Target, a DUF370 domain-containing protein from Bacillales (possibly a single domain of it): MYVDVGFSNYVEANKIVTISRPDSSPIRRMAQKAKEEGRYIDLTQGKKTRSVIVSSDQKGTIIIGSAVQTSTIISRLDRARAKYDSASIGEIKTLELIGEGSSEQ

Starting binder, a nanobody (VHH): QVQLQESGGGLEQPGGSLRLSCATSGVDLNRAMMGWYRQAPGKQRELVATFLNPSLTDYADFVEGRFTISRDNAKNTVYLQMNGLRPEDTAVYYCHANFLSIRSGRILDYWGQGTQVTVSS

Predicted structure:
Amino acid sequence: MYVDVGFSNYVEANKIVTISRPDSSPIRRMAQKAKEEGRYIDLTQGKKTRSVIVSSDQKGTIIIGSAVQTSTIISRLDRARAKYDSASIGEIKTLELIGEGSSEQ
Amino acid sequence: QVQLQESGGGLEQPGGSLRLSCATSGVDLNRAMMGWYRQAPGKQRELVATFLNPSLTDYADFVEGRFTISRDNAKNTVYLQMNGLRPEDTAVYYCHANFLSIRSGRILDYWGQGTQVTVSS
């Protein structure tokens, strides 16, 4: 299951550790460290960072800056999960279950 | 059911050491941002240390290299090694877990009940 984190950039939901506002104290410090170590991905296309996504797998941790608000990403996750659960009862009709198009909010 | 239980607090002298433990259940430590916070009487709770993985940890400025956060996945436990203790480190120390729940799709925060650390003056 994937979620659009802005401009049709998708993040795999099962790799998300957490999503936070960029000014949260632990996130701010970790994001700065990740930038210094080359493990930060800026997906804002120059717009204001409104959320920070911590993504982790066995290869390592990537910190992602998004221009989409944290609450919007969470709503997209909820919507995608609800549509996925409906489709998993044996009926798959559309790819609309994979979030909407690009959004810079 | 998520549960966080701290232990290892106590009374210590300045310059002494303590090791705090946070035993966890219902948390996948590989997919959670773990942390230690502290709250002194009359003060707001403040961040002490954050652990995401062995190569991505962070500490509050006041730690000044004296504390080390770590994780033992086999024991489902997060630790705070506290060295060079000072009277101003006196506080209740809380374990914290923050993660995206895949089942609910929500960002969740869990807190332990706390363990008291007292450093005599």

The site combined strand and helix surfaces of the target. In the starting model, the binder's CDR3 lay along target Ile16 to Ile19 and reached the helix bearing Ile74, Leu77 and Arg81. CDR2 and nearby framework residues covered the target's helical stretch from Pro26 to Lys33, where binder Asp58 and Asp61 formed salt bridges with target Arg29. CDR2 also met target strand residues Val54 and Thr61, while CDR1 contacted target Asn14, Ile16 and Ile27.

All structures and changes in binding were computed, and none was measured experimentally. Residues were numbered sequentially along each chain, not by an antibody scheme. Each mutation was made in the binder and compared with the baseline, the best design up to that point.

The p.Ile107Val mutation in CDR3 left predicted affinity about the same. Isoleucine had rested against target Thr18, Ile19 and Ile74, whereas the shorter valine reached only Ile19. The hydrogen bond from the backbone of binder Ser104 to target Arg81 also disappeared. These contacts apparently contributed little, and the starting design remained the baseline.

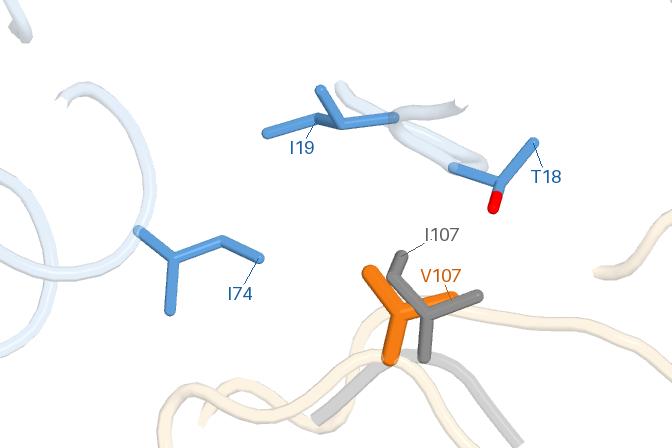
The p.Ile107Val mutation, with the old side chain in gray, the new one in orange, and target Thr18, Ile19 and Ile74 in blue. Each close-up shows one of several predicted models, with close polar atoms joined by dashes; a bond that most other predictions lack is treated as absent in the text.

Predicted affinity held steady with p.Arg31Lys in CDR1. Arginine had donated hydrogen bonds to the target backbone at Asn14 and Ile16, and lysine kept the bond to Asn14. Another long, positively charged donor thus seemed an adequate substitute, but it offered no gain and was not adopted.

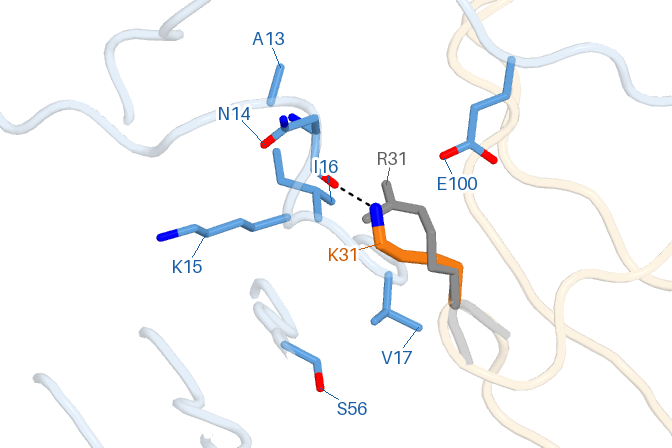
The p.Arg31Lys mutation beside target residues including Asn14, Lys15 and Ile16.

In CDR2, p.Leu52Ile made no appreciable difference to predicted affinity. Like leucine, isoleucine lay against target Met30 and Val54, although it no longer touched Thr61. Nearby, binder Asp58 gained contact with target Met30 and binder Leu56 lost contact with target Lys33. The hydrophobic patch appeared to accept either isomer, and the baseline kept leucine.

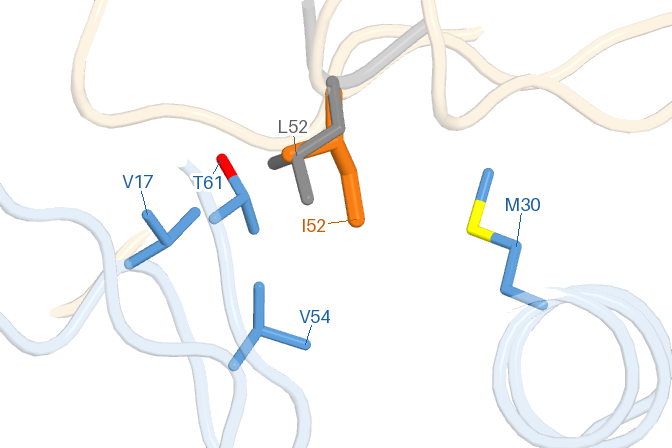
The p.Leu52Ile mutation with target Val17, Met30, Val54 and Thr61.

With p.Arg31Thr in CDR1, predicted affinity fell sharply. The design could not be placed reliably on the target, so its contacts were unknown. Threonine is uncharged and was probably too short to reach the target backbone at Asn14 and Ile16. Together with the tolerance of lysine, this suggested a need for length, positive charge or both.

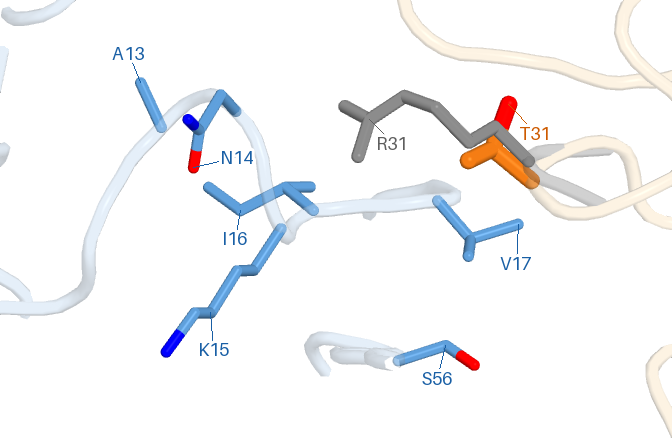
The p.Arg31Thr mutation overlaid on the baseline pose, near target Asn14, Ile16 and Val17.

The neighboring CDR1 mutation p.Ala32Trp caused a large fall in predicted affinity. Alanine had only grazed target Val17, and the tryptophan design gave no dependable model of the complex. The bulky indole may have crowded the target strand or distorted the binder loop that held Arg31 and Met33.

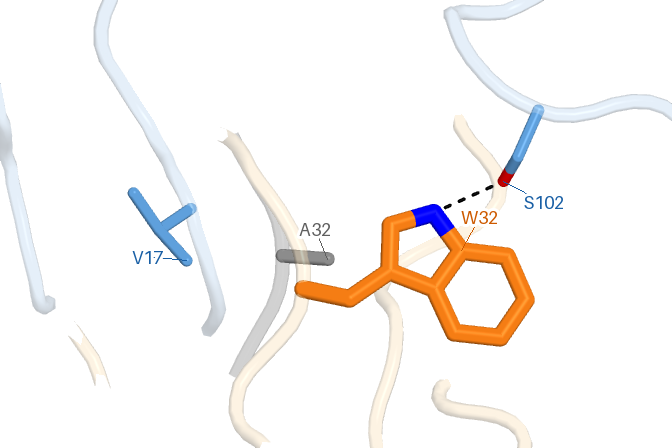
The p.Ala32Trp mutation with target Val17 and Ser102.

Predicted affinity fell when p.Leu52Phe was introduced into CDR2. Leucine had fitted among target Met30, Val54 and Thr61, but the binding arrangement with phenylalanine was uncertain. Since isoleucine had been tolerated, the likely difficulty was the size and flat shape of the ring in a space suited to an aliphatic side chain.

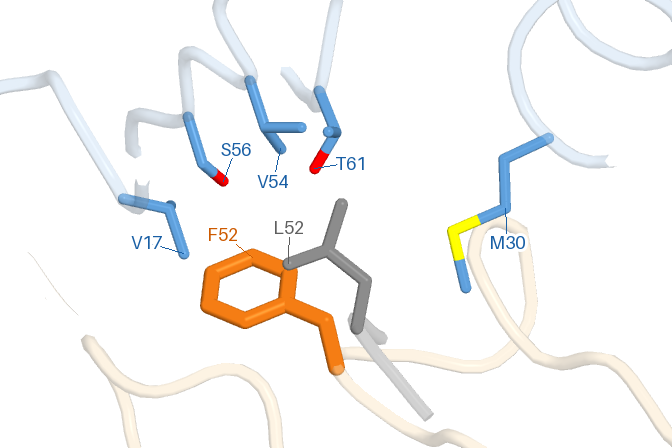
The p.Leu52Phe mutation among target Val17, Met30, Val54, Ser56 and Thr61.

The design carrying p.Leu100Gly in CDR3 showed a steep fall in predicted affinity. Leucine had packed against target Ile16 and Leu77 while its backbone hydrogen-bonded to that of target Val17. No reliable complex emerged with glycine. Removing the side chain presumably sacrificed the hydrophobic packing, and the added flexibility may also have loosened the backbone pairing.

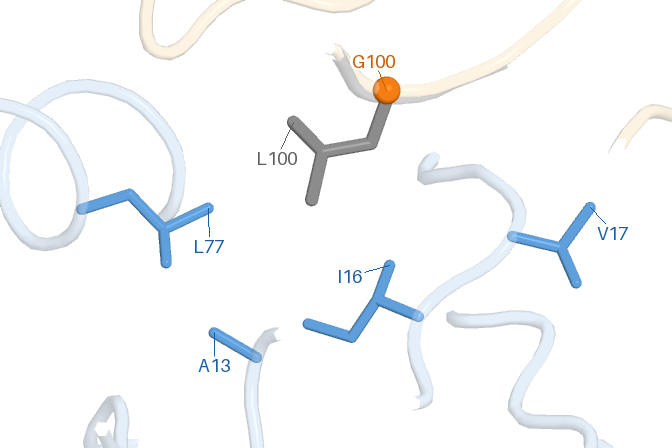
The p.Leu100Gly mutation overlaid on the baseline pose, with target Ala13, Ile16, Val17 and Leu77.

After p.Met33Tyr in CDR1, predicted affinity fell far below the baseline. Methionine had leaned on target Ile27, and the position of the tyrosine design could not be established. A flexible, nonpolar chain can adapt to a helix surface, which a rigid ring with a polar tip was probably less able to do.

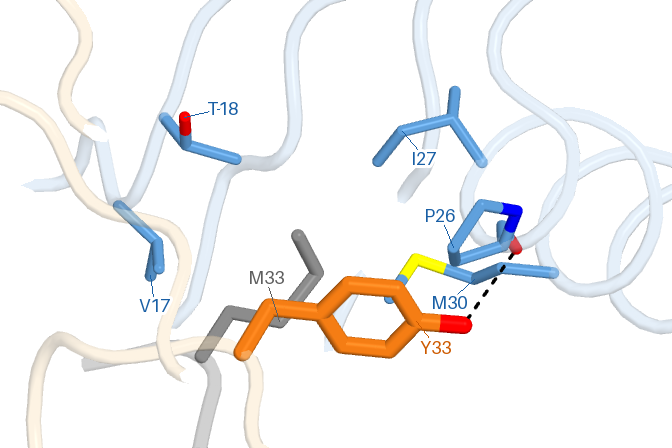
The p.Met33Tyr mutation with target Val17, Thr18, Pro26, Ile27 and Met30.

In CDR3, p.Asn98Leu lowered predicted affinity substantially. The asparagine amide had formed a hydrogen bond with target Thr18, which the similarly sized but nonpolar leucine side chain cannot make. Loss of this polar pairing was a plausible cause, although the new model was too uncertain to confirm it.

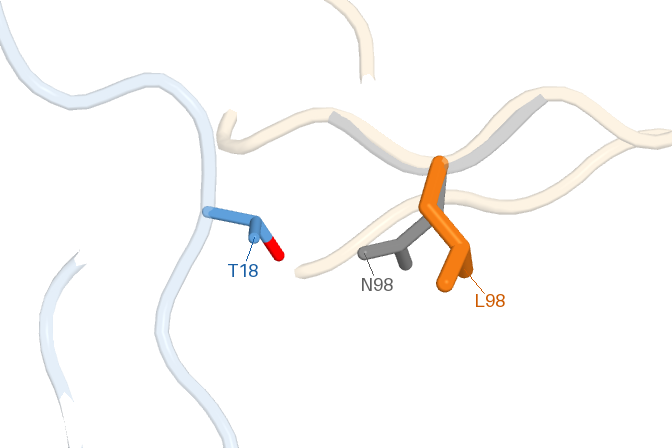
The p.Asn98Leu mutation overlaid on the baseline pose, beside target Thr18.

The CDR2 mutation p.Thr50Glu sent predicted affinity sharply down. Threonine had sat against target Pro26 and Met30, and no trustworthy placement was found with glutamate. A longer, charged side chain would be expected to fit poorly there, since it would have to shed water against a nonpolar surface.

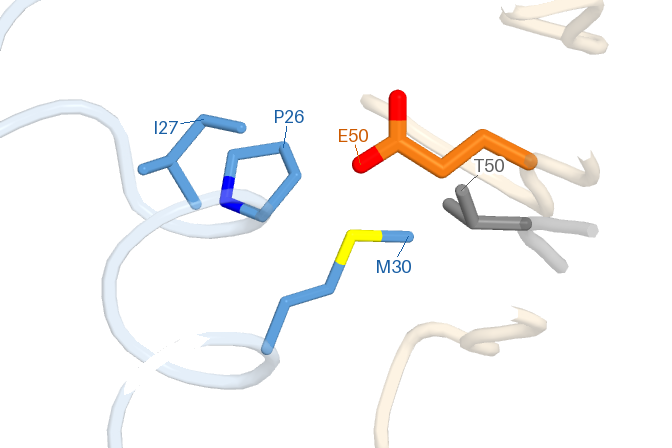
The p.Thr50Glu mutation with target Pro26, Ile27 and Met30.

With p.Ser55Ala, also in CDR2, predicted affinity fell. Serine had made only marginal contact with target Lys33, Glu37 and Arg39, and the alanine design had no well-defined binding mode. The contacts did not explain the result, though the hydroxyl may have helped to shape the loop.

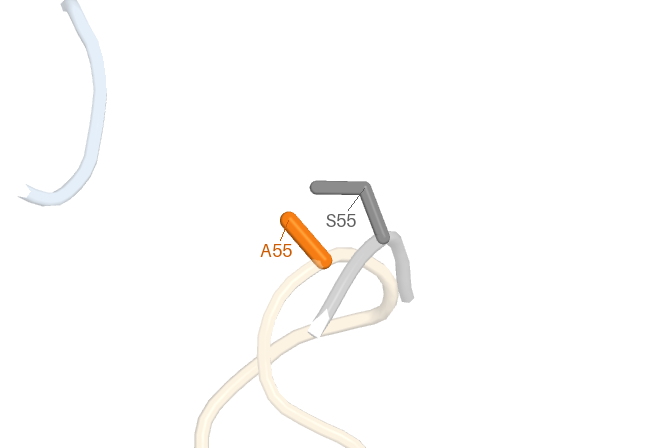
The p.Ser55Ala mutation, with no target residue close enough to be drawn.

For p.Thr50Tyr in CDR2, the result was a fall in predicted affinity, though a smaller one than with glutamate. The complex was again uncertain, leaving it unclear whether tyrosine could replace threonine against target Pro26 and Met30. Both substitutes were larger than threonine, which pointed to limited room, with charge perhaps an added penalty. The starting design was still the baseline.

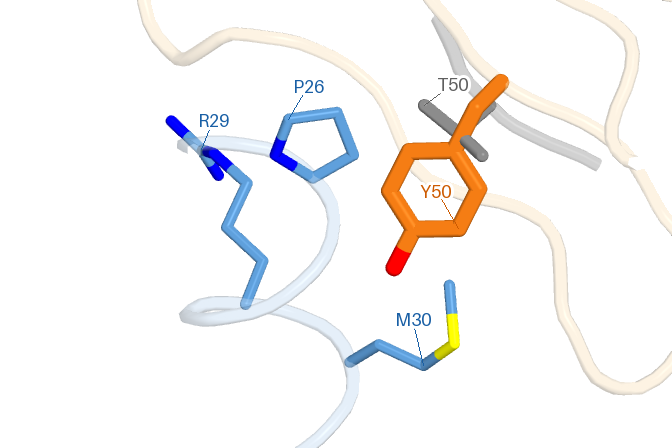
The p.Thr50Tyr mutation with target Pro26, Arg29 and Met30.

With p.Gly105Ala in CDR3, predicted affinity rose sharply. Glycine had only skimmed target Ile74, Asp78 and Arg81, whereas alanine packed against Asp78. The backbone hydrogen bond from binder Ser104 to target Arg81 was lost. The added methyl group may have filled a small gap against the helix, restricted the loop's flexibility, or both. This design became the baseline.

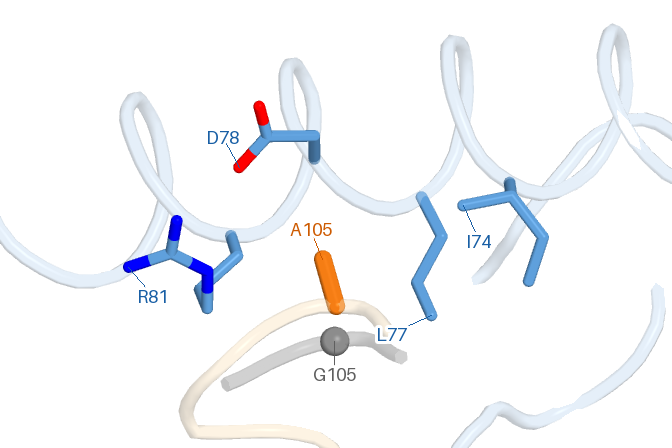
The p.Gly105Ala mutation with target Ile74, Leu77, Asp78 and Arg81.

Adding p.Ser101Asp in CDR3 left predicted affinity essentially level. Neither serine nor aspartate made a persistent contact with the target, which probably explained why the new charge was tolerated. Binder Met33 lost a contact that it made with target Thr18 in the new baseline, at no evident cost. The mutation was not carried forward.

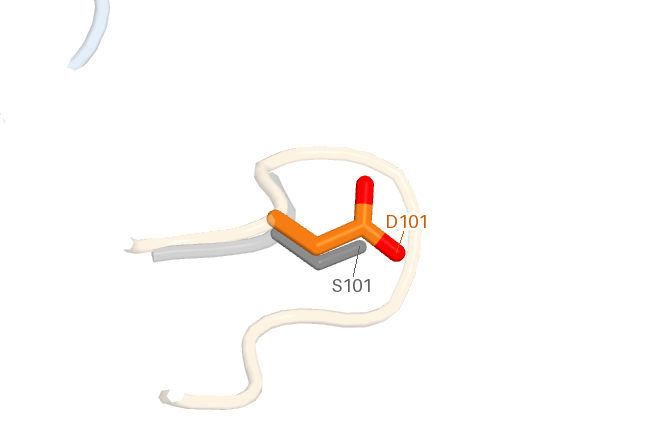
The p.Ser101Asp mutation, with no target residue near enough to appear.

Predicted affinity fell steeply with p.Ala105Lys in CDR3. Alanine had rested on target Asp78, and although lysine could in principle pair with that carboxylate, the design yielded no credible complex. The long side chain may have lacked room or been repelled by target Arg81. Of the residues tried here, alanine appeared to fit best, and it stayed in the baseline.

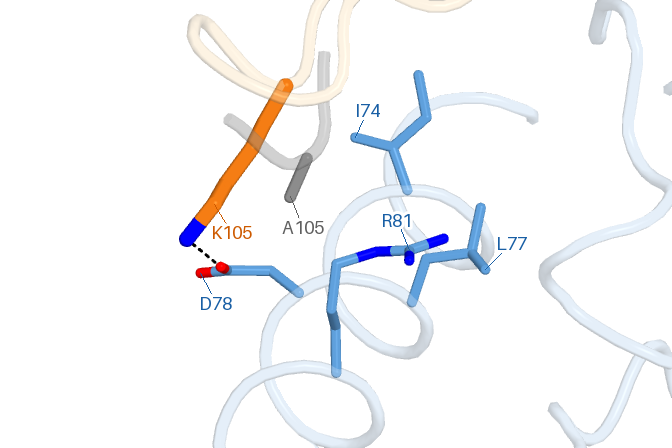
The p.Ala105Lys mutation with target Ile74, Leu77, Asp78 and Arg81.

The CDR2 mutation p.Leu56Phe raised predicted affinity. Phenylalanine preserved leucine's contacts with target Met30, Lys33 and Thr61 and extended to Ala34 and Arg39, while binder Thr50 lost its contact with target Pro26. The broader ring probably covered more nonpolar surface, including the hydrocarbon portions of the target's lysine and arginine. The mutation joined p.Gly105Ala in the baseline.

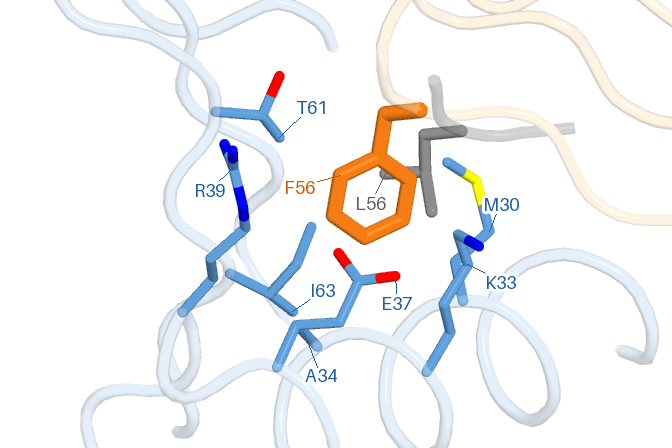
The p.Leu56Phe mutation among target residues including Met30, Lys33, Ala34, Arg39 and Thr61.

Predicted affinity scarcely moved with p.Asn53Ser in CDR2. Serine hydrogen-bonded to target Thr61 as asparagine had, suggesting that either small polar residue could serve. Binder Phe56 gained contact with target Ile63 and binder Asp58 with target Met30, while binder Leu52 lost contact with target Val17. The baseline was retained.

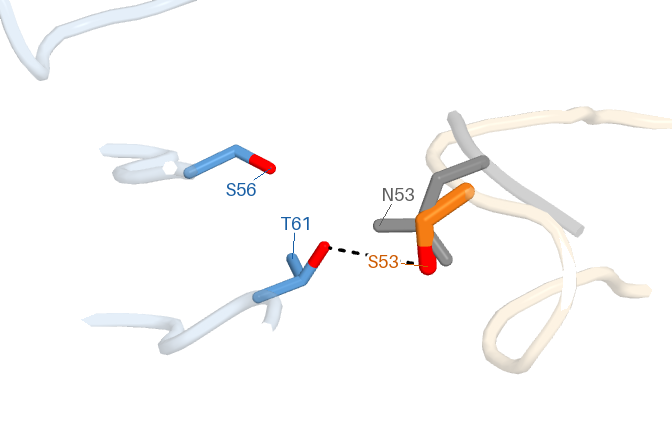
The p.Asn53Ser mutation with target Ser56 and Thr61.

The best design overall combined p.Gly105Ala and p.Leu56Phe. Its predicted affinity was far above that of the starting nanobody, and its interface was modelled with confidence.

Final sequence: QVQLQESGGGLEQPGGSLRLSCATSGVDLNRAMMGWYRQAPGKQRELVATFLNPSFTDYADFVEGRFTISRDNAKNTVYLQMNGLRPEDTAVYYCHANFLSIRSARILDYWGQGTQVTVSS

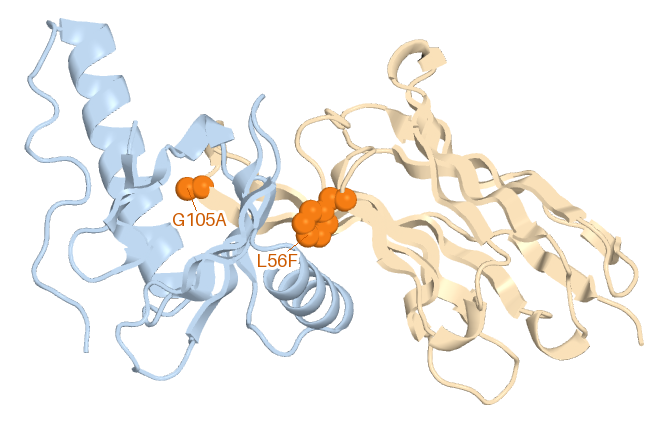
The final complex, with the target in pale blue, the binder in pale orange, and the side chains of binder Phe56 and Ala105 as orange spheres.

Taken together, the predictions favored a binder that matched side-chain size to each part of the site. The gains came from alanine at binder position 105, against target Asp78, and phenylalanine at position 56, spread over the surface around target Met30, Ala34 and Arg39. Further packing came from binder Leu100 against target Ile16 and Leu77, flexible binder Met33 against target Ile27, compact binder Thr50 against target Met30, and leucine or isoleucine at binder position 52 against target Met30 and Val54.

Among polar groups, the predictions favored a long, positive donor at binder position 31 for the backbone of target Asn14, and asparagine at position 98 for target Thr18. Either asparagine or serine at position 53 served target Thr61. Serine was preferred to alanine at binder position 55, for unclear reasons. The salt bridges from binder Asp58 and Asp61 to target Arg29 persisted in the final model, as did backbone hydrogen bonds from binder Thr57 and Tyr59 to target Lys33 and Arg29, respectively, but none of these binder residues was mutated.

Binder positions 101 and 107 tolerated the changes tried. The predictions argued against aromatic rings at binder positions 32, 33, 50 and 52, glutamate at 50 and lysine at 105. They also disfavored shortening binder Arg31 to threonine, removing the side chain of Leu100, or replacing the polar Asn98 with leucine.